Redesigning an antibody Fv against a Dysgonomonas Rieske domain-containing protein

The target was a Rieske domain-containing protein from Dysgonomonas: MTNTIKRLTVLTIIFSLWGCEKSENMSTSIPDRPVNIVINTKTQHQFNEPYYRKSYNDQGYGGVLVINYSSGPEVNLAAFDKACPYEAAANNRVDSLNILQVQCPKCKSIFEIGDGTGRCKSGPSTERLRKYYINKNGDTYRIQN

The starting Fv, numbered sequentially along each chain, with its residues marked VH or VL below to distinguish them from the target's: VH: EVKLLESGPGLVQPSQTLSLTCTVSGFSVTSYIMSWVRQPPGKGLEWIAAIFPNGAKLYNSALKSRLSINRDTSKSQVFLKMNSLQTEDTAIYFCTRLDYDGNIDYWGPGTMVTVSS VL: DIQMTQSPPSLSASLGDKVTITCQASQDIGLALAWYQQKPGKAPRQLIRYTSELDLGTPSRFSGSGSGRDFSFSISNVASEDIASYYCLQPDHLFTFGAGTKLEIK

The predicted pose of the binder on its target:
Amino acid sequence: MTNTIKRLTVLTIIFSLWGCEKSENMSTSIPDRPVNIVINTKTQHQFNEPYYRKSYNDQGYGGVLVINYSSGPEVNLAAFDKACPYEAAANNRVDSLNILQVQCPKCKSIFEIGDGTGRCKSGPSTERLRKYYINKNGDTYRIQN
Amino acid sequence: EVKLLESGPGLVQPSQTLSLTCTVSGFSVTSYIMSWVRQPPGKGLEWIAAIFPNGAKLYNSALKSRLSINRDTSKSQVFLKMNSLQTEDTAIYFCTRLDYDGNIDYWGPGTMVTVSS
Amino acid sequence: DIQMTQSPPSLSASLGDKVTITCQASQDIGLALAWYQQKPGKAPRQLIRYTSELDLGTPSRFSGSGSGRDFSFSISNVASEDIASYYCLQPDHLFTFGAGTKLEIK
């Protein structure tokens, strides 16, 4: 019963998804701040594991979260600013909800990180998480702006 | 109706390889996280492995070197292989279905595996 | 790897008591923590997700709180049907159960 009602509740939370249907936009509310992260998958072996992630809280605006979103064995990294694009404050960072999703603790927007997009899945945000470009050369990944 | 049913060897000897099969019905094994959880007699729950809809495979780190999870979508089956069995691997092994929230919304009845000489 | 340290391993309570169980994660897991109940001979059932959100059908006498690394689960007004083992589960990186807490009623 609880799981069945929760699945129906997901369908009935359409009003919270109305903001998220507009989240296909790139984030423009998060200011540009310095990012300089270098990852080498031969020395930082954990980045080869599906869904492994690491926070760099001194980078970017609200910190930077880097995740391997591949199913393996190849590595596909995505890097997201941790600041909620709806609240747009550096001290308002998304928190982990599960291995694939993060949530803004204030506005409750839920963002997908497990597919590499940062899109808002539910809640008031009309923007996805700010995503940083990653320059890959062999086993070296550079996240720099 | 969602059903999960484990099948396995029951009794195995140390150093052998465990092969478990979970046969499901009522849903596609590629639509949900499929996972294995074990419980030694009188002990707590231990997550072992999961396979995600996109095919990603995740393993309990302490056991990872001995584990393999796979699925066969056409047969509606999920498989667990565990090498180099030891007596500490004696447990009830559950096939489970998870969502991304870590919610196990369906459990199989479990299959007892006894590792003994 | 994220380790979950759950305490206490067992509790004995009288009907109507309030009991509290804790879990500590070896690293920051945000709000990614669930609580499960397993009655003797039964499959476990999730009571709480996202640290504090009660699943539908979970009585309001159950509660969860915490964030980051430190989490609590409480039962107010303990009833006889609450005899069970309780487990935290983190789904932040991999999936890790706490060792469990067995609740008995005096």

All structures and binding changes here were computed, from a model's assessment of each variant's interface, and none was measured.

The first design was VH N54W/D101H, which I read as a large loss for predicted binding. VH Asn54 had hydrogen-bonded to Tyr51, while VH Asp101 only grazed Asn98 and Gln101. Tryptophan may have been too bulky to replace that small polar contact, but the variant could not be placed reliably. The starting Fv remained the template.

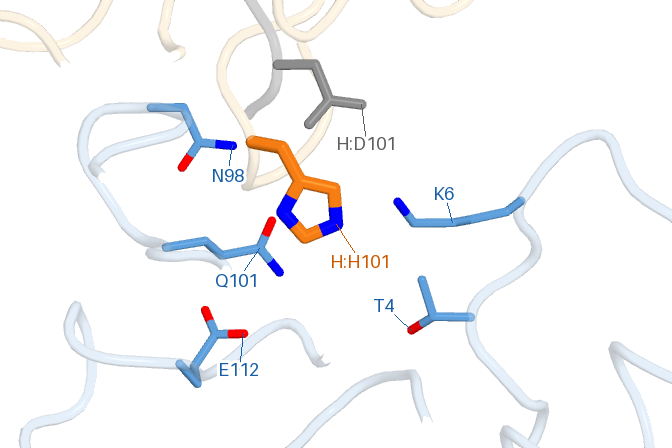
VH D101H near target Asn98 and Gln101, with the old side chain gray, the new one orange and target residues blue. Dashes in these pictures mark polar contacts in a single prediction; the text follows the consensus of the predictions, so the two can differ.

In the model, VH G55I/L58R with VL D92T appeared to leave the Fv much worse at binding, again without a trustworthy placement. VH Gly55 had lain just within reach of Ser71, VH Leu58 against Pro50, and VL Asp92 had formed a salt bridge with Arg53 and a hydrogen bond with Ser96. Charging a hydrophobic contact and removing an ion pair were both plausible costs.

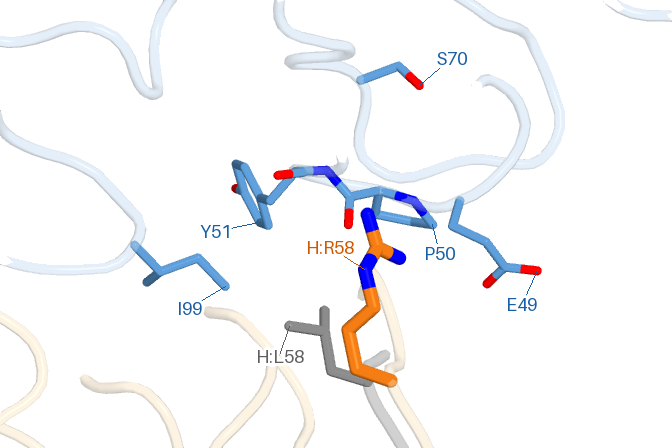
VH L58R, laid onto the earlier pose, near target Glu49, Pro50 and Tyr51.

Introducing VH Y106D with VL R49D sharply lowered predicted affinity and left the binding mode uncertain. Neither original residue had touched the target consistently, so the contacts offered no explanation.

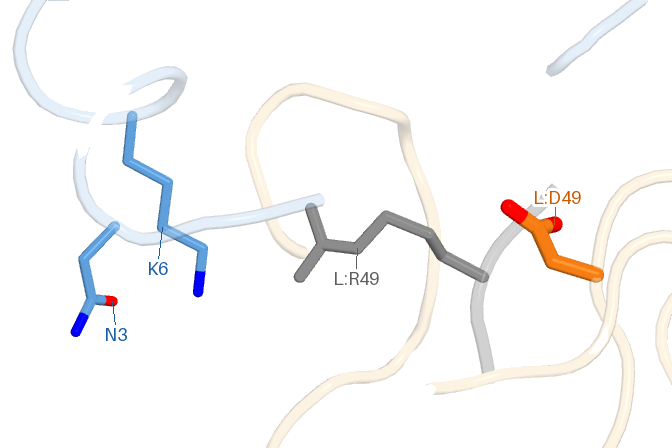
VL R49D with target Asn3 and Lys6.

With VH G55D/L58I and VL D92P, affinity was expected to fall steeply. The VH positions kept their contacts. VL Pro92 retained a backbone hydrogen bond to Arg53, but the salt bridge and the bond to Ser96 were gone. The Fv shifted, gaining contact with Glu49 and Asn98 while VL Leu31 and VL Ala32 came away from Leu97, perhaps a poor exchange.

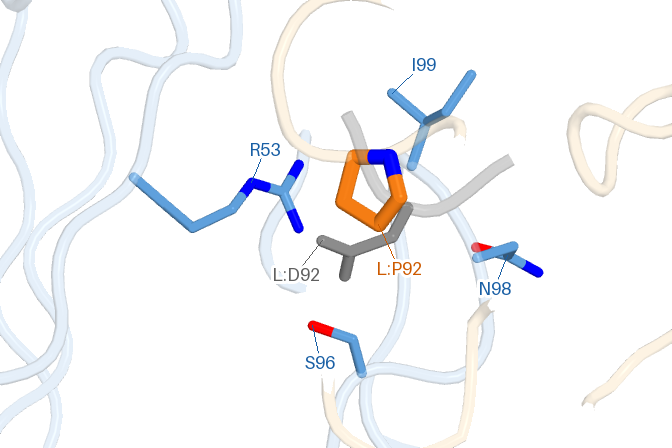
VL D92P near target Arg53 and Ser96.

VH L58W/D105Y/Y106N was a major setback for modelled binding. VH Trp58 reached beyond Pro50 to Tyr51 and Ile99 and hydrogen-bonded to the Pro50 backbone, while the other two positions stayed clear of the target. However, VL Pro91 lost its contact with Asn98 and its main-chain bond to Ile99. The larger ring may have made its contacts at the light chain's expense.

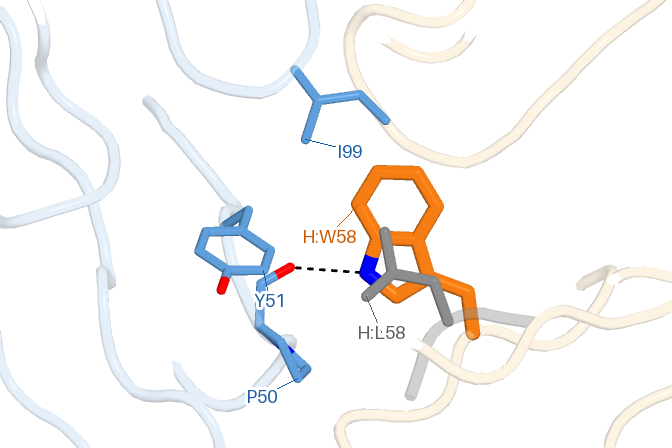
VH L58W with target Pro50, Tyr51 and Ile99.

To my eye, VH F52Y/Y100R with VL I29T was a heavy loss for predicted binding. No dependable complex emerged. VH Phe52 had nestled among Tyr51, Ile99 and Leu100, a greasy patch that might not welcome a hydroxyl, whereas the other two residues had been peripheral.

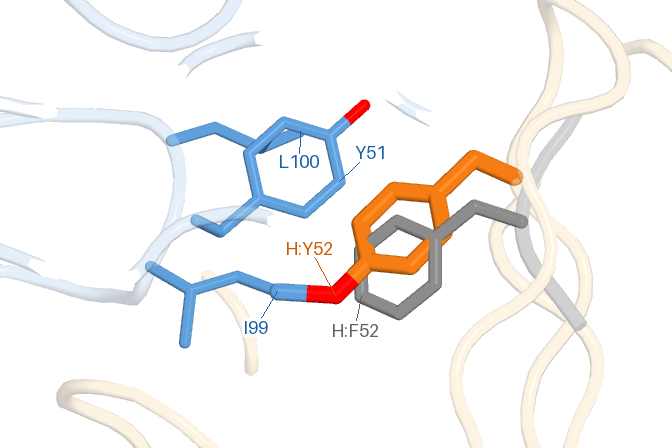
VH F52Y with target Tyr51, Ile99 and Leu100.

VH Y100D with VL P91T/D92F appeared to make the modelled Fv a better binder. Where VH Tyr100 had merely brushed Asn98, aspartate made a salt bridge with Lys121 and a backbone hydrogen bond to Gln101. VL Thr91 preserved the main-chain bond to Ile99. VL Phe92 gave up the ion pair with Arg53 but kept the backbone bond and laid its ring against Arg53 and Ser96, and VL His93 gained contacts with Glu49 and Tyr51. Aromatic rings sit well against arginine, which may have compensated for the lost charge, though no single change could be credited. This design became the template.

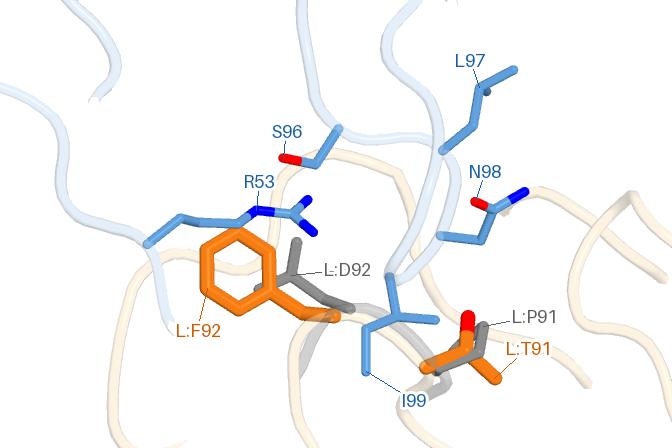
VL P91T/D92F near target Arg53, Ser96, Asn98 and Ile99.

Introducing VH N54Q/A56Y/L58M greatly reduced computed affinity. VH Gln54 lost the hydrogen bond to Tyr51, and neither VH Tyr56 nor VH Met58 kept its predecessor's contact with Pro50. The salt bridge from VH Lys64 to Glu49 also disappeared. Longer side chains probably kept this loop from seating closely.

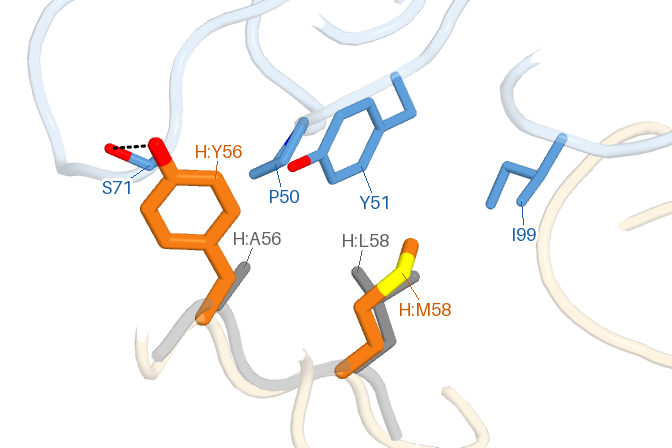
VH A56Y/L58M, with the old binder laid onto the new pose, near target Pro50, Tyr51 and Ser71.

With VH F52Y and VL Y50R/L94K, affinity was predicted to decrease. VH Tyr52 held Tyr51 and Ile99 but lost Leu100, and VL Arg50 still met Leu97, though as a less natural partner for leucine than tyrosine. VL Lys94 formed a salt bridge with Glu49, which leucine had only skimmed. I suspect poorer hydrophobic packing outweighed it.

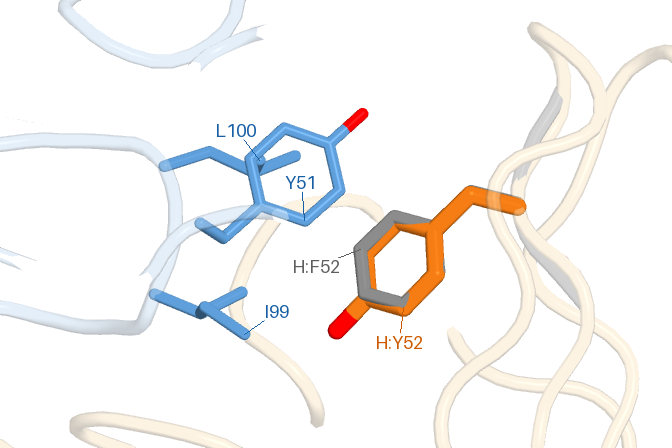
VH F52Y beside target Tyr51, Ile99 and Leu100.

VH D100N/D101R with VL F95Y was a setback for computed binding. Both VH aspartates had paired with Lys121 in the template, and both bridges were lost, along with the backbone bond to Gln101. VL Tyr95 touched Ile99 as phenylalanine had. Leaving Lys121 without an acidic partner seemed the likeliest cost.

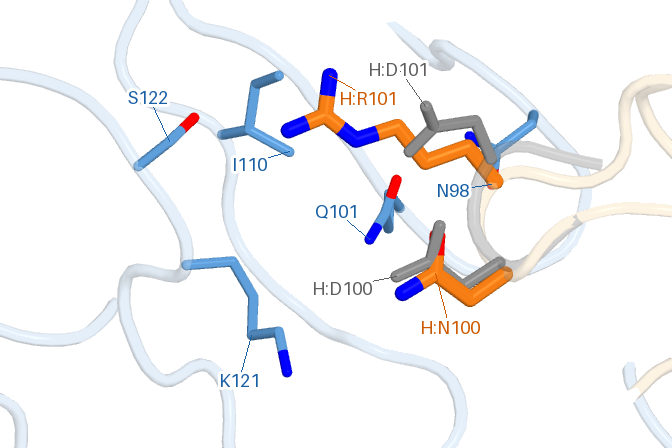
VH D100N/D101R near target Asn98, Gln101 and Lys121.

As I saw it, VH L58M with VL F92G was a large loss for predicted binding. VH Met58 kept Pro50 and traded Glu49 for Tyr51 and Ile99. VL Gly92 lost both the ring's packing and the backbone bond to Arg53, and VH Asp100 let go of Gln101 and Lys121. Glycine probably left a gap and loosened the loop, although the methionine may have contributed.

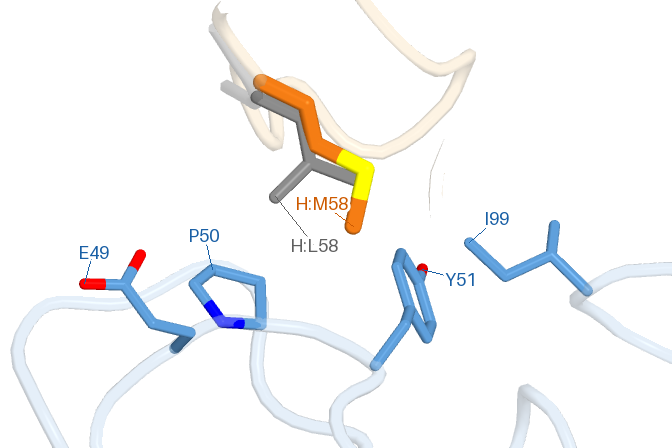
VH L58M with target Glu49, Pro50, Tyr51 and Ile99.

In the model, VH I33L/L58V with VL A32P left the Fv far worse at binding. VH Leu33 lost a marginal contact with Leu100, and VH Val58 reached only Pro50. VL Pro32 touched Leu97, but the main-chain bonds from VL positions 31 and 32 to Ser96 both vanished. Proline has no amide hydrogen and restricts the backbone, which could explain that loss.

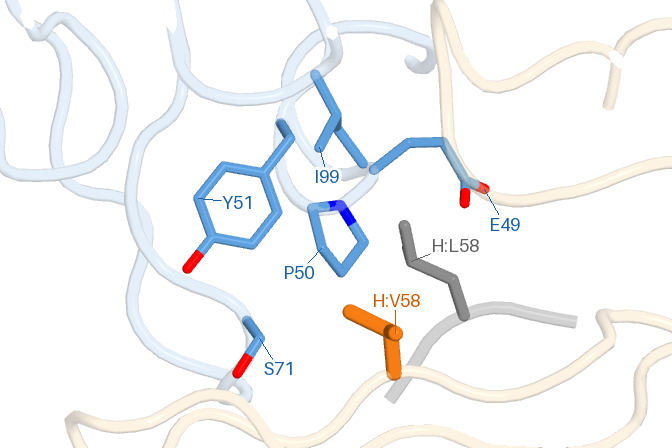
VH L58V near target Glu49, Pro50 and Tyr51.

Introducing VH A56P with VL L94A kept predicted affinity about level. VH Pro56 fitted against Pro50, Tyr51 and Ser71 just as alanine had, and the VL leucine had contributed little contact. VH Asp100 lost its bonds to Gln101 and Lys121, perhaps offset by new bonds from VL His93 to the Pro50 and Tyr52 backbone.

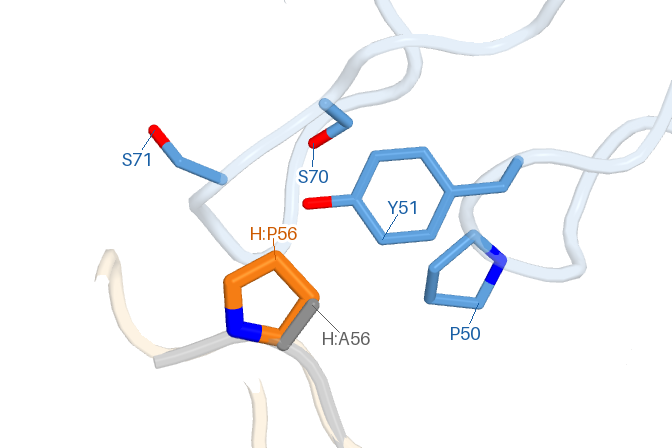
VH A56P with target Pro50, Tyr51 and Ser71.

With VH D101R and VL L31Q/F92Y, affinity was expected to stay put. VH Arg101 gave up the bridge to Lys121 but kept the backbone bond to Asn98, and VL Gln31 kept the main-chain bond to Ser96. VL Tyr92 lost the backbone bond to Arg53 yet still covered Arg53 and Ser96. VH Asp100 remained this time, suggesting that one acid near Lys121 could suffice.

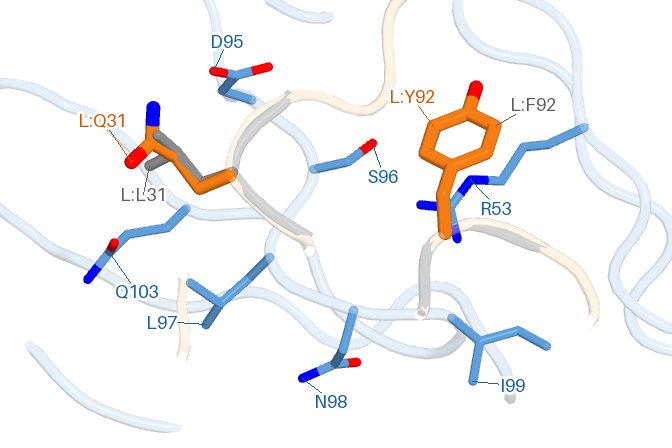
VL L31Q/F92Y near target Arg53, Ser96 and Leu97.

VH D101Y with VL L94D was a neutral change for modelled binding. VH Tyr101 retained the backbone bond to Asn98 and replaced the salt bridge with packing against Gln101, Ile110 and Lys121. VL Asp94 made no lasting contact, and VH Leu58 and VL His93 lost touch with Glu49, possibly through charge repulsion from the new aspartate. Gains and losses may have cancelled.

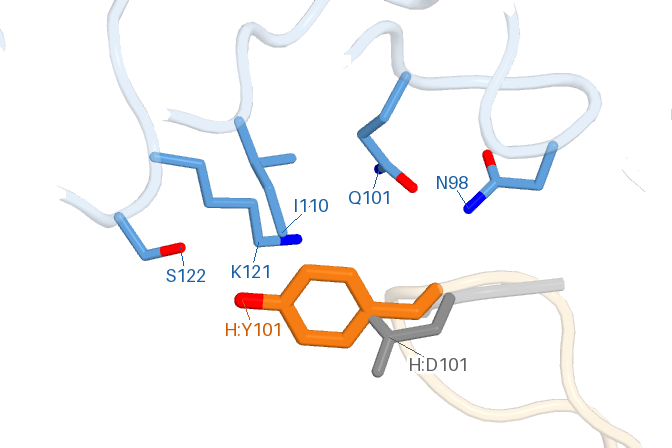
VH D101Y with target Gln101, Ile110 and Lys121.

I read VH G102V with VL L94K as a gain for predicted binding. VH Gly102 had hardly reached Asn98, whereas valine filled the space against Asn98, Ile99 and Leu100. VL Lys94 again paired with Glu49, now with VH Phe52 and VL Tyr50 intact, and VL His93 exchanged bonds to Glu49 and the Tyr51 backbone for bonds to the Pro50 and Tyr52 backbone. Both changes made chemical sense, but neither was tested alone. This design became the template.

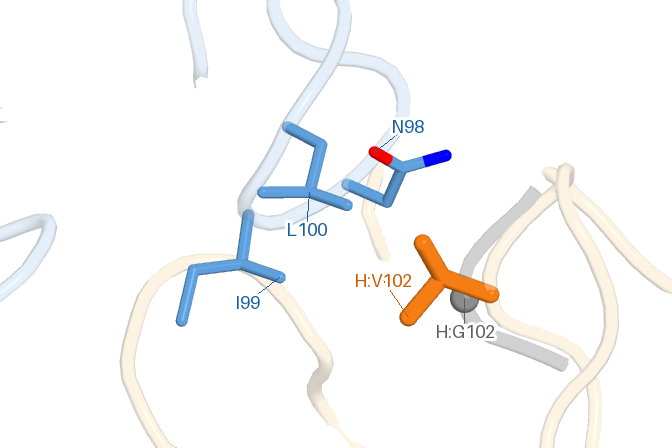
VH G102V with target Asn98, Ile99 and Leu100.

In the model, VH V102I with VL G30S left the Fv no better or worse at binding. VH Ile102 held Asn98 and Leu100 but not Ile99. VL Ser30 added a hydrogen bond to the Ser96 backbone, which glycine had scarcely approached, while VH Lys64 lost its bridge to Glu49. Neither change was kept.

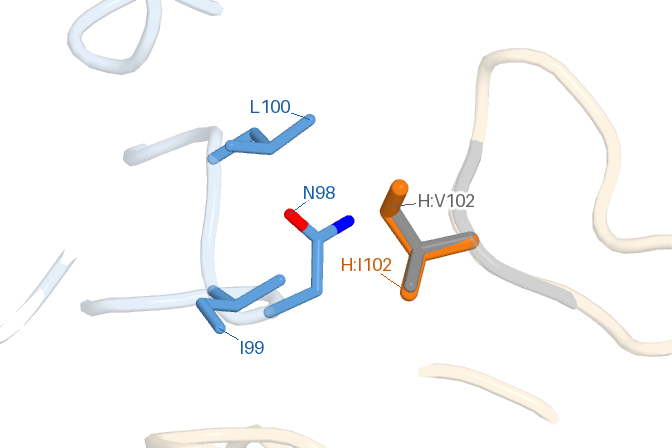
VH V102I beside target Asn98, Ile99 and Leu100.

The best design carried VH Y100D/G102V and VL P91T/D92F/L94K, and was predicted to bind far better than the starting Fv, with a confidently modelled interface: VH: EVKLLESGPGLVQPSQTLSLTCTVSGFSVTSYIMSWVRQPPGKGLEWIAAIFPNGAKLYNSALKSRLSINRDTSKSQVFLKMNSLQTEDTAIYFCTRLDDDVNIDYWGPGTMVTVSS VL: DIQMTQSPPSLSASLGDKVTITCQASQDIGLALAWYQQKPGKAPRQLIRYTSELDLGTPSRFSGSGSGRDFSFSISNVASEDIASYYCLQTFHKFTFGAGTKLEIK

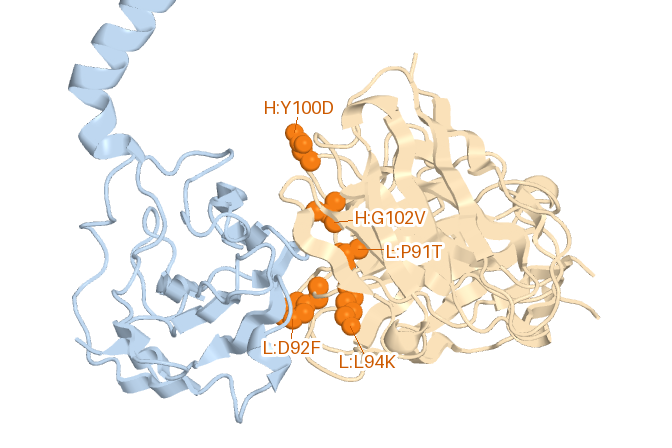
The final complex, with the target pale blue, the Fv pale orange and side chains that differ from the start as orange spheres.

Taken together, the predictions favored hydrophobic cover for Pro50, Tyr51, Leu97, Ile99 and Leu100, supplied by phenylalanine at VH 52, leucine at VH 58, valine or isoleucine at VH 102 and tyrosine at VL 50. They favored a compact residue at VH 56, asparagine at VH 54 for Tyr51, and an aromatic ring at VL 92 against Arg53. Main-chain bonds from VL 31 and 32 to Ser96 and from VL 91 to Ile99 anchored the light chain, with VL His93 bonding to the backbone around Tyr51. The preferred charges were lysines at VH 64 and VL 94 facing Glu49, and an acid at VH 100 or 101 near Lys121.

The predictions argued against replacing VH Leu58, VH Phe52 or VH Asn54, removing both acids near Lys121, and placing proline at VL 32 or proline or glycine at VL 92. Since every design combined changes, these were patterns across designs rather than isolated effects.